The target was the protein component of ribonuclease P from Campylobacterota, part of the enzyme that trims the 5′ ends of transfer RNA precursors. The site was a largely helical surface mixing charged and hydrophobic side chains.

Target sequence: MSGIKGDQIDEVYRKGRKFRSPYFTLFYLPHREGLHVSPVVSKKIAKKAVVRNLIKRRLRHLGRLYFSDGKIVVVAKRDLSGVEFQKLEEEFKKIVTKID

Starting nanobody: QVQLQESGGGLVQAGGSLRLSCVASGRTSGLKVMVWFRQAPGKERKFVAAINSGVTEYAESVKGRFTISRDNAKNTVHLQMNSLKPEDTAVYYCHSFDAKAKKDYWGKGTQVTVSS

Numbering runs sequentially along each chain, without an antibody scheme. All structures and binding effects here were computed and would need experiments to confirm them.

Initially, the nanobody's CDR1 and CDR2 loops gathered around target Leu65, CDR3 met target Lys93, and the framework lay against target Glu84, Phe85 and Gln86. Each variant altered the incumbent, the best nanobody so far, and was compared with it.

## Variant 1: positions 50 and 55

Following alanine 50 to tyrosine and valine 55 to leucine, the complex was predicted to be far less stable. Both original CDR2 residues had packed against target Leu65, and Val55 also against Arg64. No reliable binding arrangement emerged. Crowding by the tyrosine was plausible, but either substitution could have been responsible.

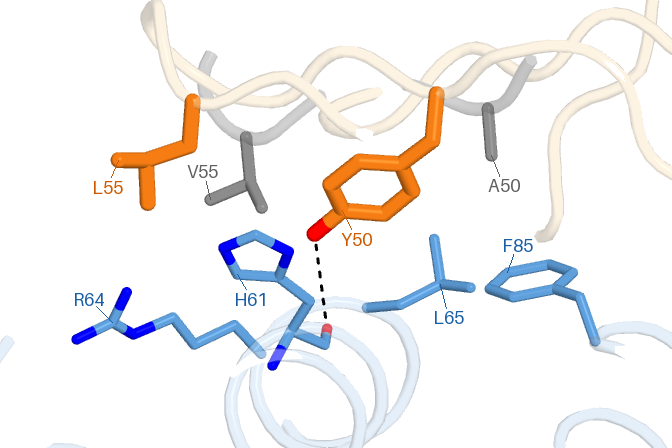
Alanine 50 to tyrosine and valine 55 to leucine near target Arg64 and Leu65, with old side chains gray, new ones orange and target residues blue. In every panel, a dashed line is a polar contact in that particular model; some don't hold up in repeat predictions, and the text doesn't count them.

## Variant 2: positions 95 and 97

Histidine 95 to tyrosine with phenylalanine 97 to histidine seemed, in the prediction, to diminish affinity sharply. In CDR3, His95 had hydrogen-bonded to target Lys93 while Phe97 packed against it. With both partners of that lysine changed, the nanobody could not be placed confidently.

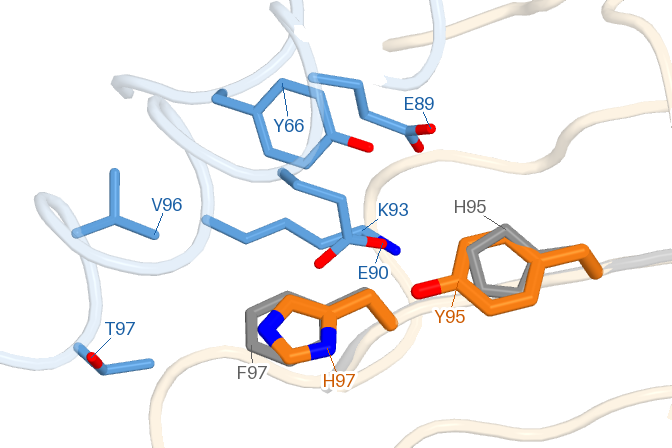
Histidine 95 to tyrosine and phenylalanine 97 to histidine near target Tyr66 and Lys93.

## Variant 3: positions 97 and 102

If phenylalanine 97 to arginine and lysine 102 to aspartate went ahead, the incumbent was expected to remain much the better binder. The original residues had rested on target Lys93 and Thr97, respectively, and the variant had no dependable pose. Arginine might have repelled that lysine, though its effect was not isolated.

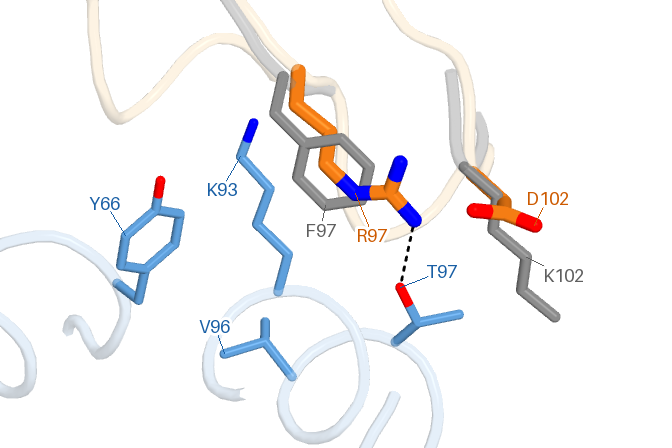
Phenylalanine 97 to arginine and lysine 102 to aspartate near target Lys93 and Thr97.

## Variant 4: positions 55 and 57

Following valine 55 to isoleucine and glutamate 57 to tyrosine, the modelled complex was more stable. In CDR2, Ile55 kept the contact with target Arg64 but lost Leu65. Tyr57 gave up glutamate's hydrogen bond to target His61 while still packing on His61 and Phe85. An aromatic ring plausibly suited those two rings, although the credit belonged to the pair. Both substitutions were carried forward.

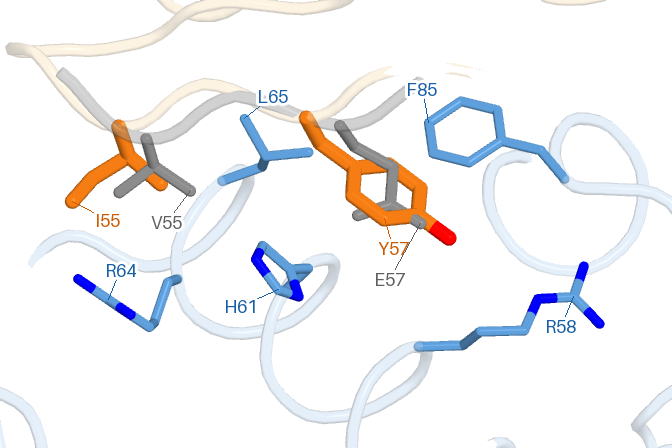
Valine 55 to isoleucine and glutamate 57 to tyrosine near target His61, Arg64 and Phe85.

## Variant 5: position 97

Phenylalanine 97 to glutamate appeared to diminish predicted affinity greatly. The ring had lain against target Lys93 and Thr97, and without it no credible pose was found. Glutamate could in principle pair with lysine, but nonpolar packing apparently mattered more here.

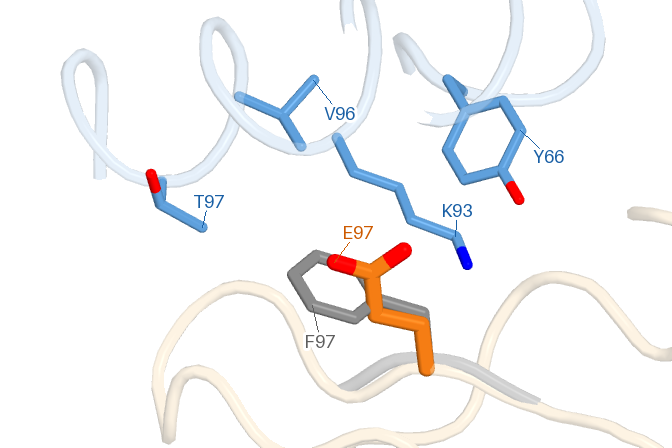
Phenylalanine 97 to glutamate near target Lys93 and Thr97.

## Variant 6: positions 33 and 97

With valine 33 to asparagine and phenylalanine 97 to glutamine, the incumbent was predicted to stay by far the better binder. Val33 in CDR1 had packed on target Leu65 and Tyr66, and Phe97 on target Lys93 and Thr97. Two hydrophobic contacts became polar together, and the placement became uncertain.

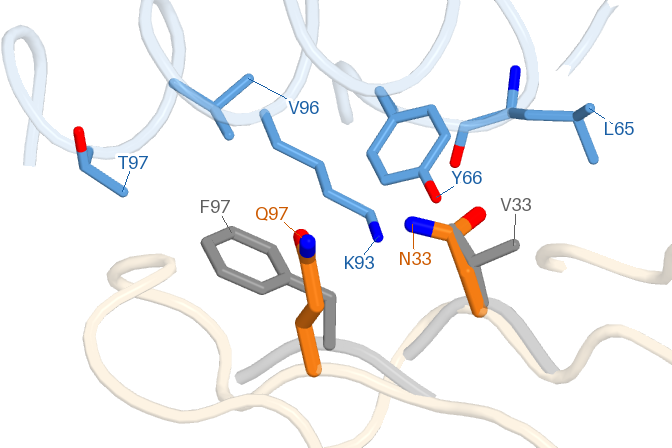
Valine 33 to asparagine and phenylalanine 97 to glutamine near target Leu65, Tyr66 and Lys93.

## Variant 7: position 97

Following phenylalanine 97 to tryptophan, the computed complex was much less stable. The larger ring added target Tyr66 and Val96 to its contacts, but the nanobody shifted. Despite new contacts with target Phe85 and Gln86, binder Val33 left Tyr66, Ala50 left Leu65, and Lys46 lost its salt bridge to Glu84. Local gains seemingly came at the expense of the wider fit.

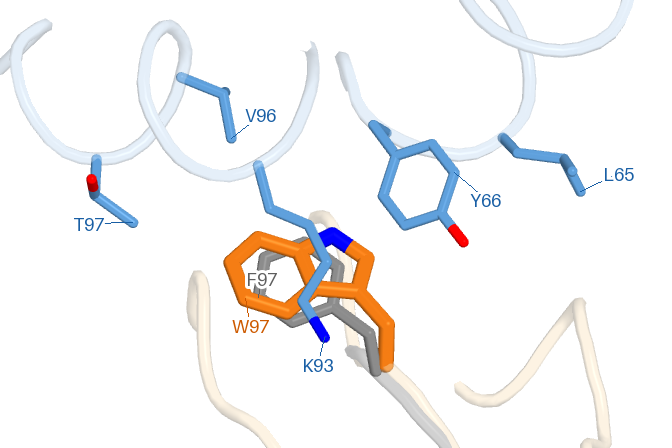
Phenylalanine 97 to tryptophan near target Tyr66, Lys93 and Val96, with the old binder laid onto the new pose.

## Variant 8: position 57

Tyrosine 57 to lysine seemed to diminish modelled affinity severely. The tyrosine had packed against target His61 and Phe85, whereas the variant gave no trustworthy arrangement. Losing the ring and bringing positive charge near target Arg58 were both possible causes.

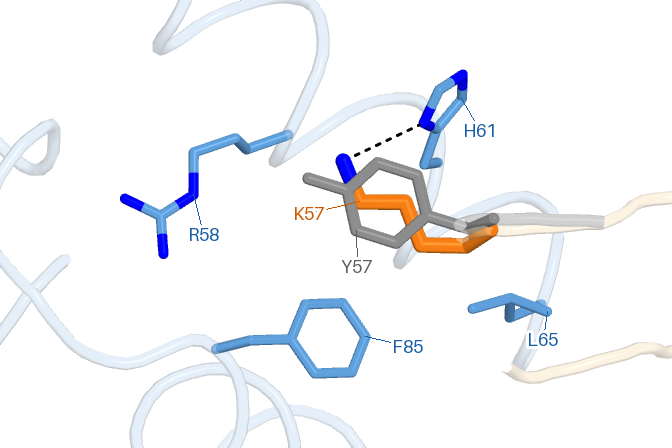
Tyrosine 57 to lysine near target Arg58, His61 and Phe85.

## Variant 9: position 97

If phenylalanine 97 to isoleucine went ahead, the incumbent was expected to bind far better than the variant. Isoleucine kept target Lys93 and exchanged Thr97 for Tyr66. Binder Lys102 also left target Thr97, while binder Phe47 gained contacts with Gln86. Hydrophobicity alone was apparently insufficient, suggesting that phenylalanine's size and flat shape mattered.

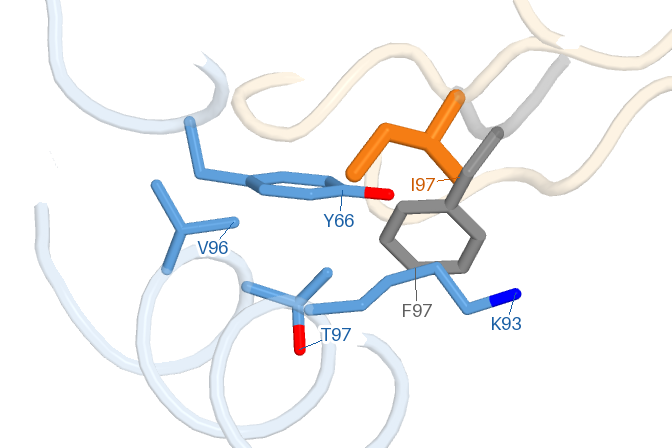
Phenylalanine 97 to isoleucine near target Tyr66, Lys93 and Thr97.

## Variant 10: position 51

Following isoleucine 51 to tryptophan, the complex was predicted to be less stable. This CDR2 residue had only grazed target Leu65, and tryptophan made no lasting contact. The pose moved, forming contacts with target His61, Leu65 and Ser68 but breaking those of binder Val33 with Tyr66, Phe37 with Gln86, and Lys46 with Glu84. The bulk may have acted indirectly by disturbing the loop.

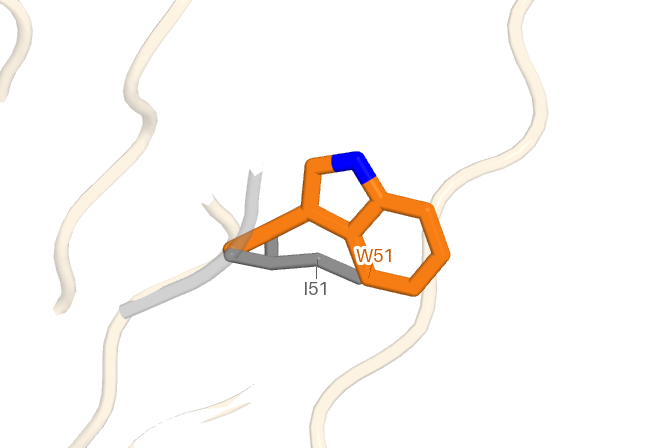
Isoleucine 51 to tryptophan, with the old binder laid onto the new pose and no target residue close enough to draw.

## Variant 11: position 55

Isoleucine 55 to arginine seemed to leave predicted affinity about intact. Arginine still packed on target Arg64 and added a hydrogen bond to its backbone, but brought two positive charges together, perhaps cancelling the gain. Binder Tyr57 gained target Leu65, and Phe97 lost target Thr97. The incumbent kept Ile55.

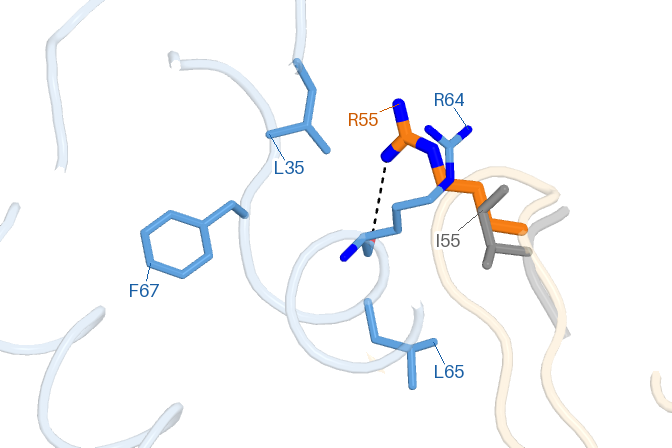
Isoleucine 55 to arginine near target Arg64, Leu65 and Phe67.

## Variant 12: position 98

With aspartate 98 to serine, the incumbent was predicted to be outperformed as a binder. Neither residue at this CDR3 position touched the target steadily, and neighboring Phe97 lost its contact with target Thr97. The contacts did not explain the gain. Ser98 was carried forward.

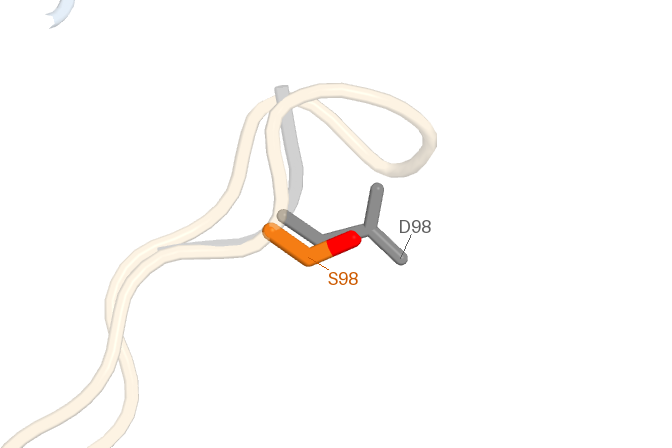
Aspartate 98 to serine, with no target residue close enough to draw.

## Variant 13: position 33

Following valine 33 to isoleucine, the modelled complex was less stable. Both side chains packed on target Leu65 and Tyr66. Elsewhere, binder Ala99 gained target Val96, while Tyr57 lost a contact it had by then made with target Arg58. One extra carbon may have been too much for a snug space.

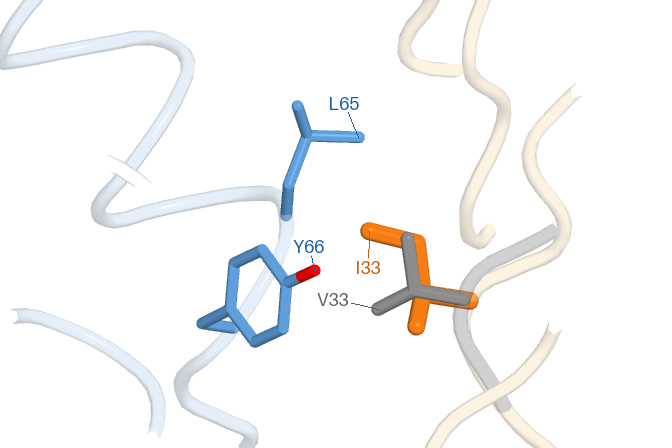
Valine 33 to isoleucine near target Leu65 and Tyr66.

## Variant 14: positions 55 and 99

Isoleucine 55 to valine with alanine 99 to histidine appeared to diminish computed affinity. Val55 still packed on target Arg64. In CDR3, where alanine had only brushed the target, His99 packed on Val96 and hydrogen-bonded to Asp100, but binder Tyr57 lost target Arg58. The added contacts brought no net benefit, and neither substitution could be singled out.

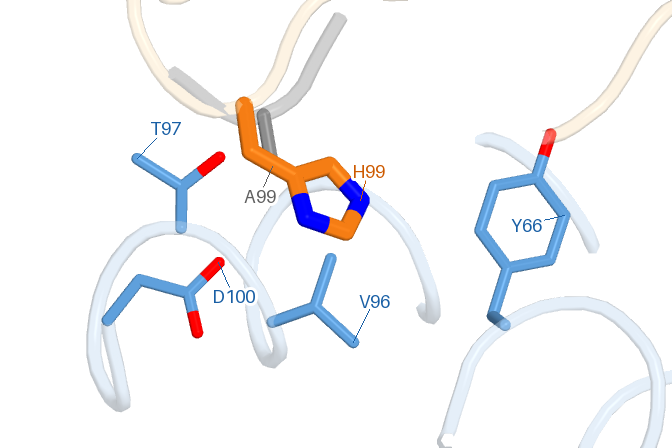
Alanine 99 to histidine near target Val96, Thr97 and Asp100.

## Variant 15: position 57

If tyrosine 57 to asparagine went ahead, the incumbent was expected to be much the stronger binder. Tyrosine had covered target Arg58, His61 and Phe85, while asparagine merely skimmed Arg64. Binder His95 also lost its hydrogen bond to target Lys93. The short amide seemed unable to replace the ring's broad packing surface.

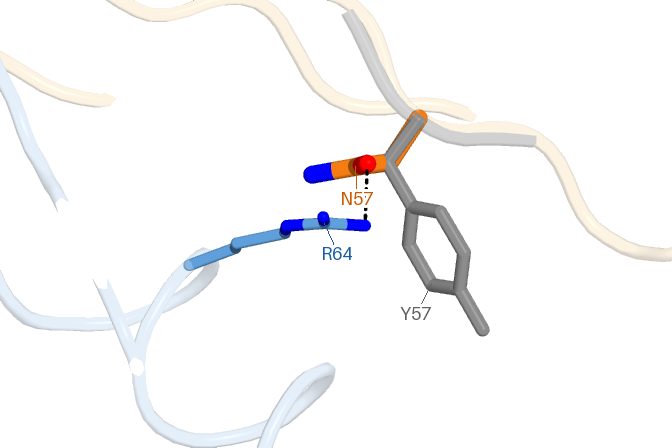
Tyrosine 57 to asparagine near target Arg64, with the old binder laid onto the new pose.

## Variant 16: position 52

Following asparagine 52 to tyrosine, the complex was predicted to be far less stable. Asn52 in CDR2 had packed on target Leu65 and hydrogen-bonded to its backbone. No convincing pose remained, possibly because tyrosine was too long to reproduce that close bond.

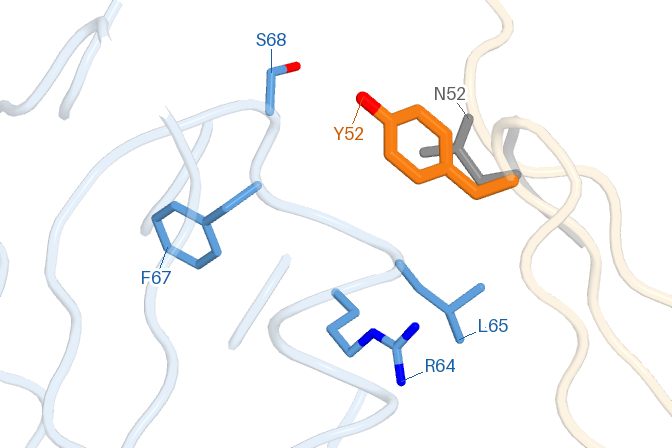
Asparagine 52 to tyrosine near target Arg64 and Leu65.

## Variant 17: position 54

Glycine 54 to arginine seemed to enhance predicted affinity. Glycine had made no steady contact, but arginine reached from CDR2 to hydrogen-bond with the backbone of target Arg64, Phe67 and Ser68. Binder Asn52 gained a bond to the backbone of Arg64, and Ile55 gained packing on target His61 and Leu65. Arginine's long reach and multiple donors probably suited the exposed carbonyls at this helix end. Arg54 was carried forward.

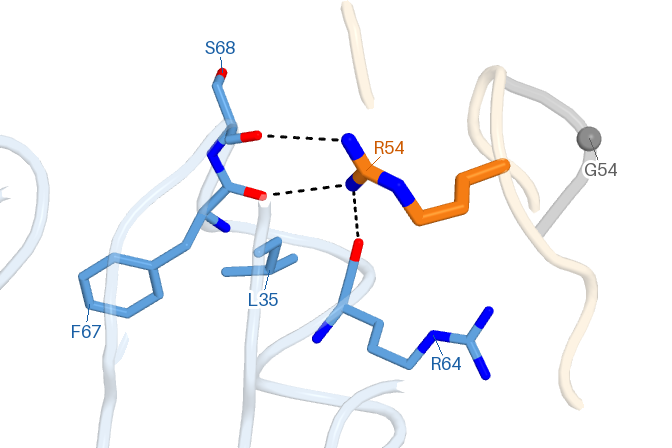
Glycine 54 to arginine near target Arg64, Phe67 and Ser68.

## Variant 18: position 35

With valine 35 to glutamine, the incumbent was predicted to remain the better binder. This CDR1 valine had lightly touched target Tyr66 and Glu89. Glutamine hydrogen-bonded to Glu89, but binder His95 lost its bond to target Lys93, and Phe97 lost the packing it had by then acquired on target Tyr66. The new bond apparently did not repay the disturbance to CDR3.

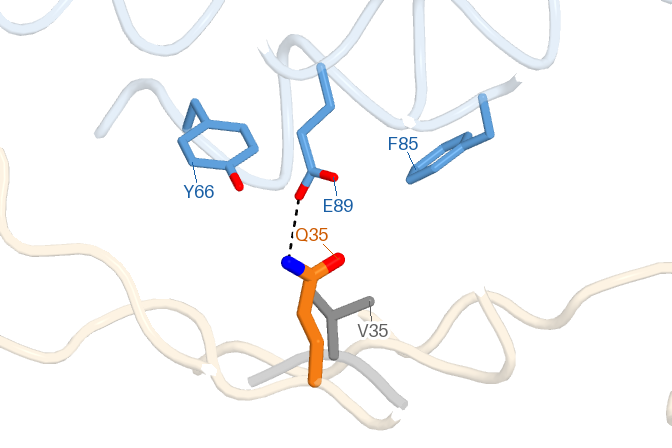
Valine 35 to glutamine near target Tyr66 and Glu89.

## Variant 19: position 33

Following valine 33 to phenylalanine, the computed complex was much less stable. The ring packed on target Leu65 and Tyr66, as valine had, so the contacts alone did not explain the loss. Taken with the milder penalty for isoleucine, it suggested a tight size limit.

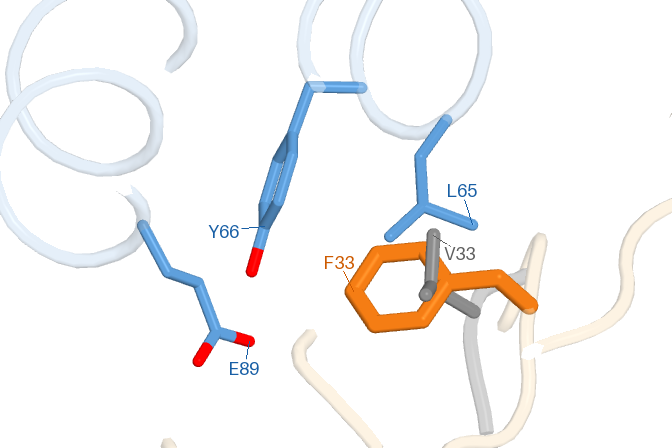
Valine 33 to phenylalanine near target Leu65, Tyr66 and Glu89.

## What the predictions favored

The overall best was variant 17, which carried glycine 54 to arginine, valine 55 to isoleucine, glutamate 57 to tyrosine and aspartate 98 to serine. It was predicted to bind far better than the starting nanobody, with a confidently modelled interface.

Final nanobody: QVQLQESGGGLVQAGGSLRLSCVASGRTSGLKVMVWFRQAPGKERKFVAAINSRITYYAESVKGRFTISRDNAKNTVHLQMNSLKPEDTAVYYCHSFSAKAKKDYWGKGTQVTVSS

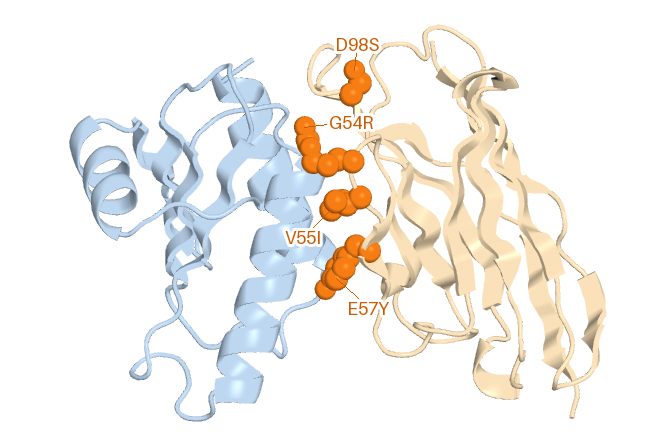
The whole final complex, with the target pale blue, the binder pale orange and the side chains that differ from the start as orange spheres.

Around target Leu65 and Tyr66, the predictions favored compact binder residues: Val33 for packing and Asn52 for backbone hydrogen bonds, with Ala50 alongside. They favored Arg54 reaching the target backbone at the helix end, and the ring of Tyr57 across target Arg58, His61 and Phe85. Position 55 accepted isoleucine or arginine.

At target Lys93, they favored Phe97 over every replacement tried, accompanied by a hydrogen bond from binder His95 and a salt bridge from Asp104. Serine was preferred to aspartate at 98, for unclear reasons. Framework Phe37, Lys46 and Phe47, never varied, completed the interface at target Gln86, Glu84 and Phe85.

The predictions weighed against extra bulk at binder positions 33, 51 and 52, glutamine at 35, and giving up the rings of Tyr57 or Phe97. They favored new contacts that left the existing fit in place.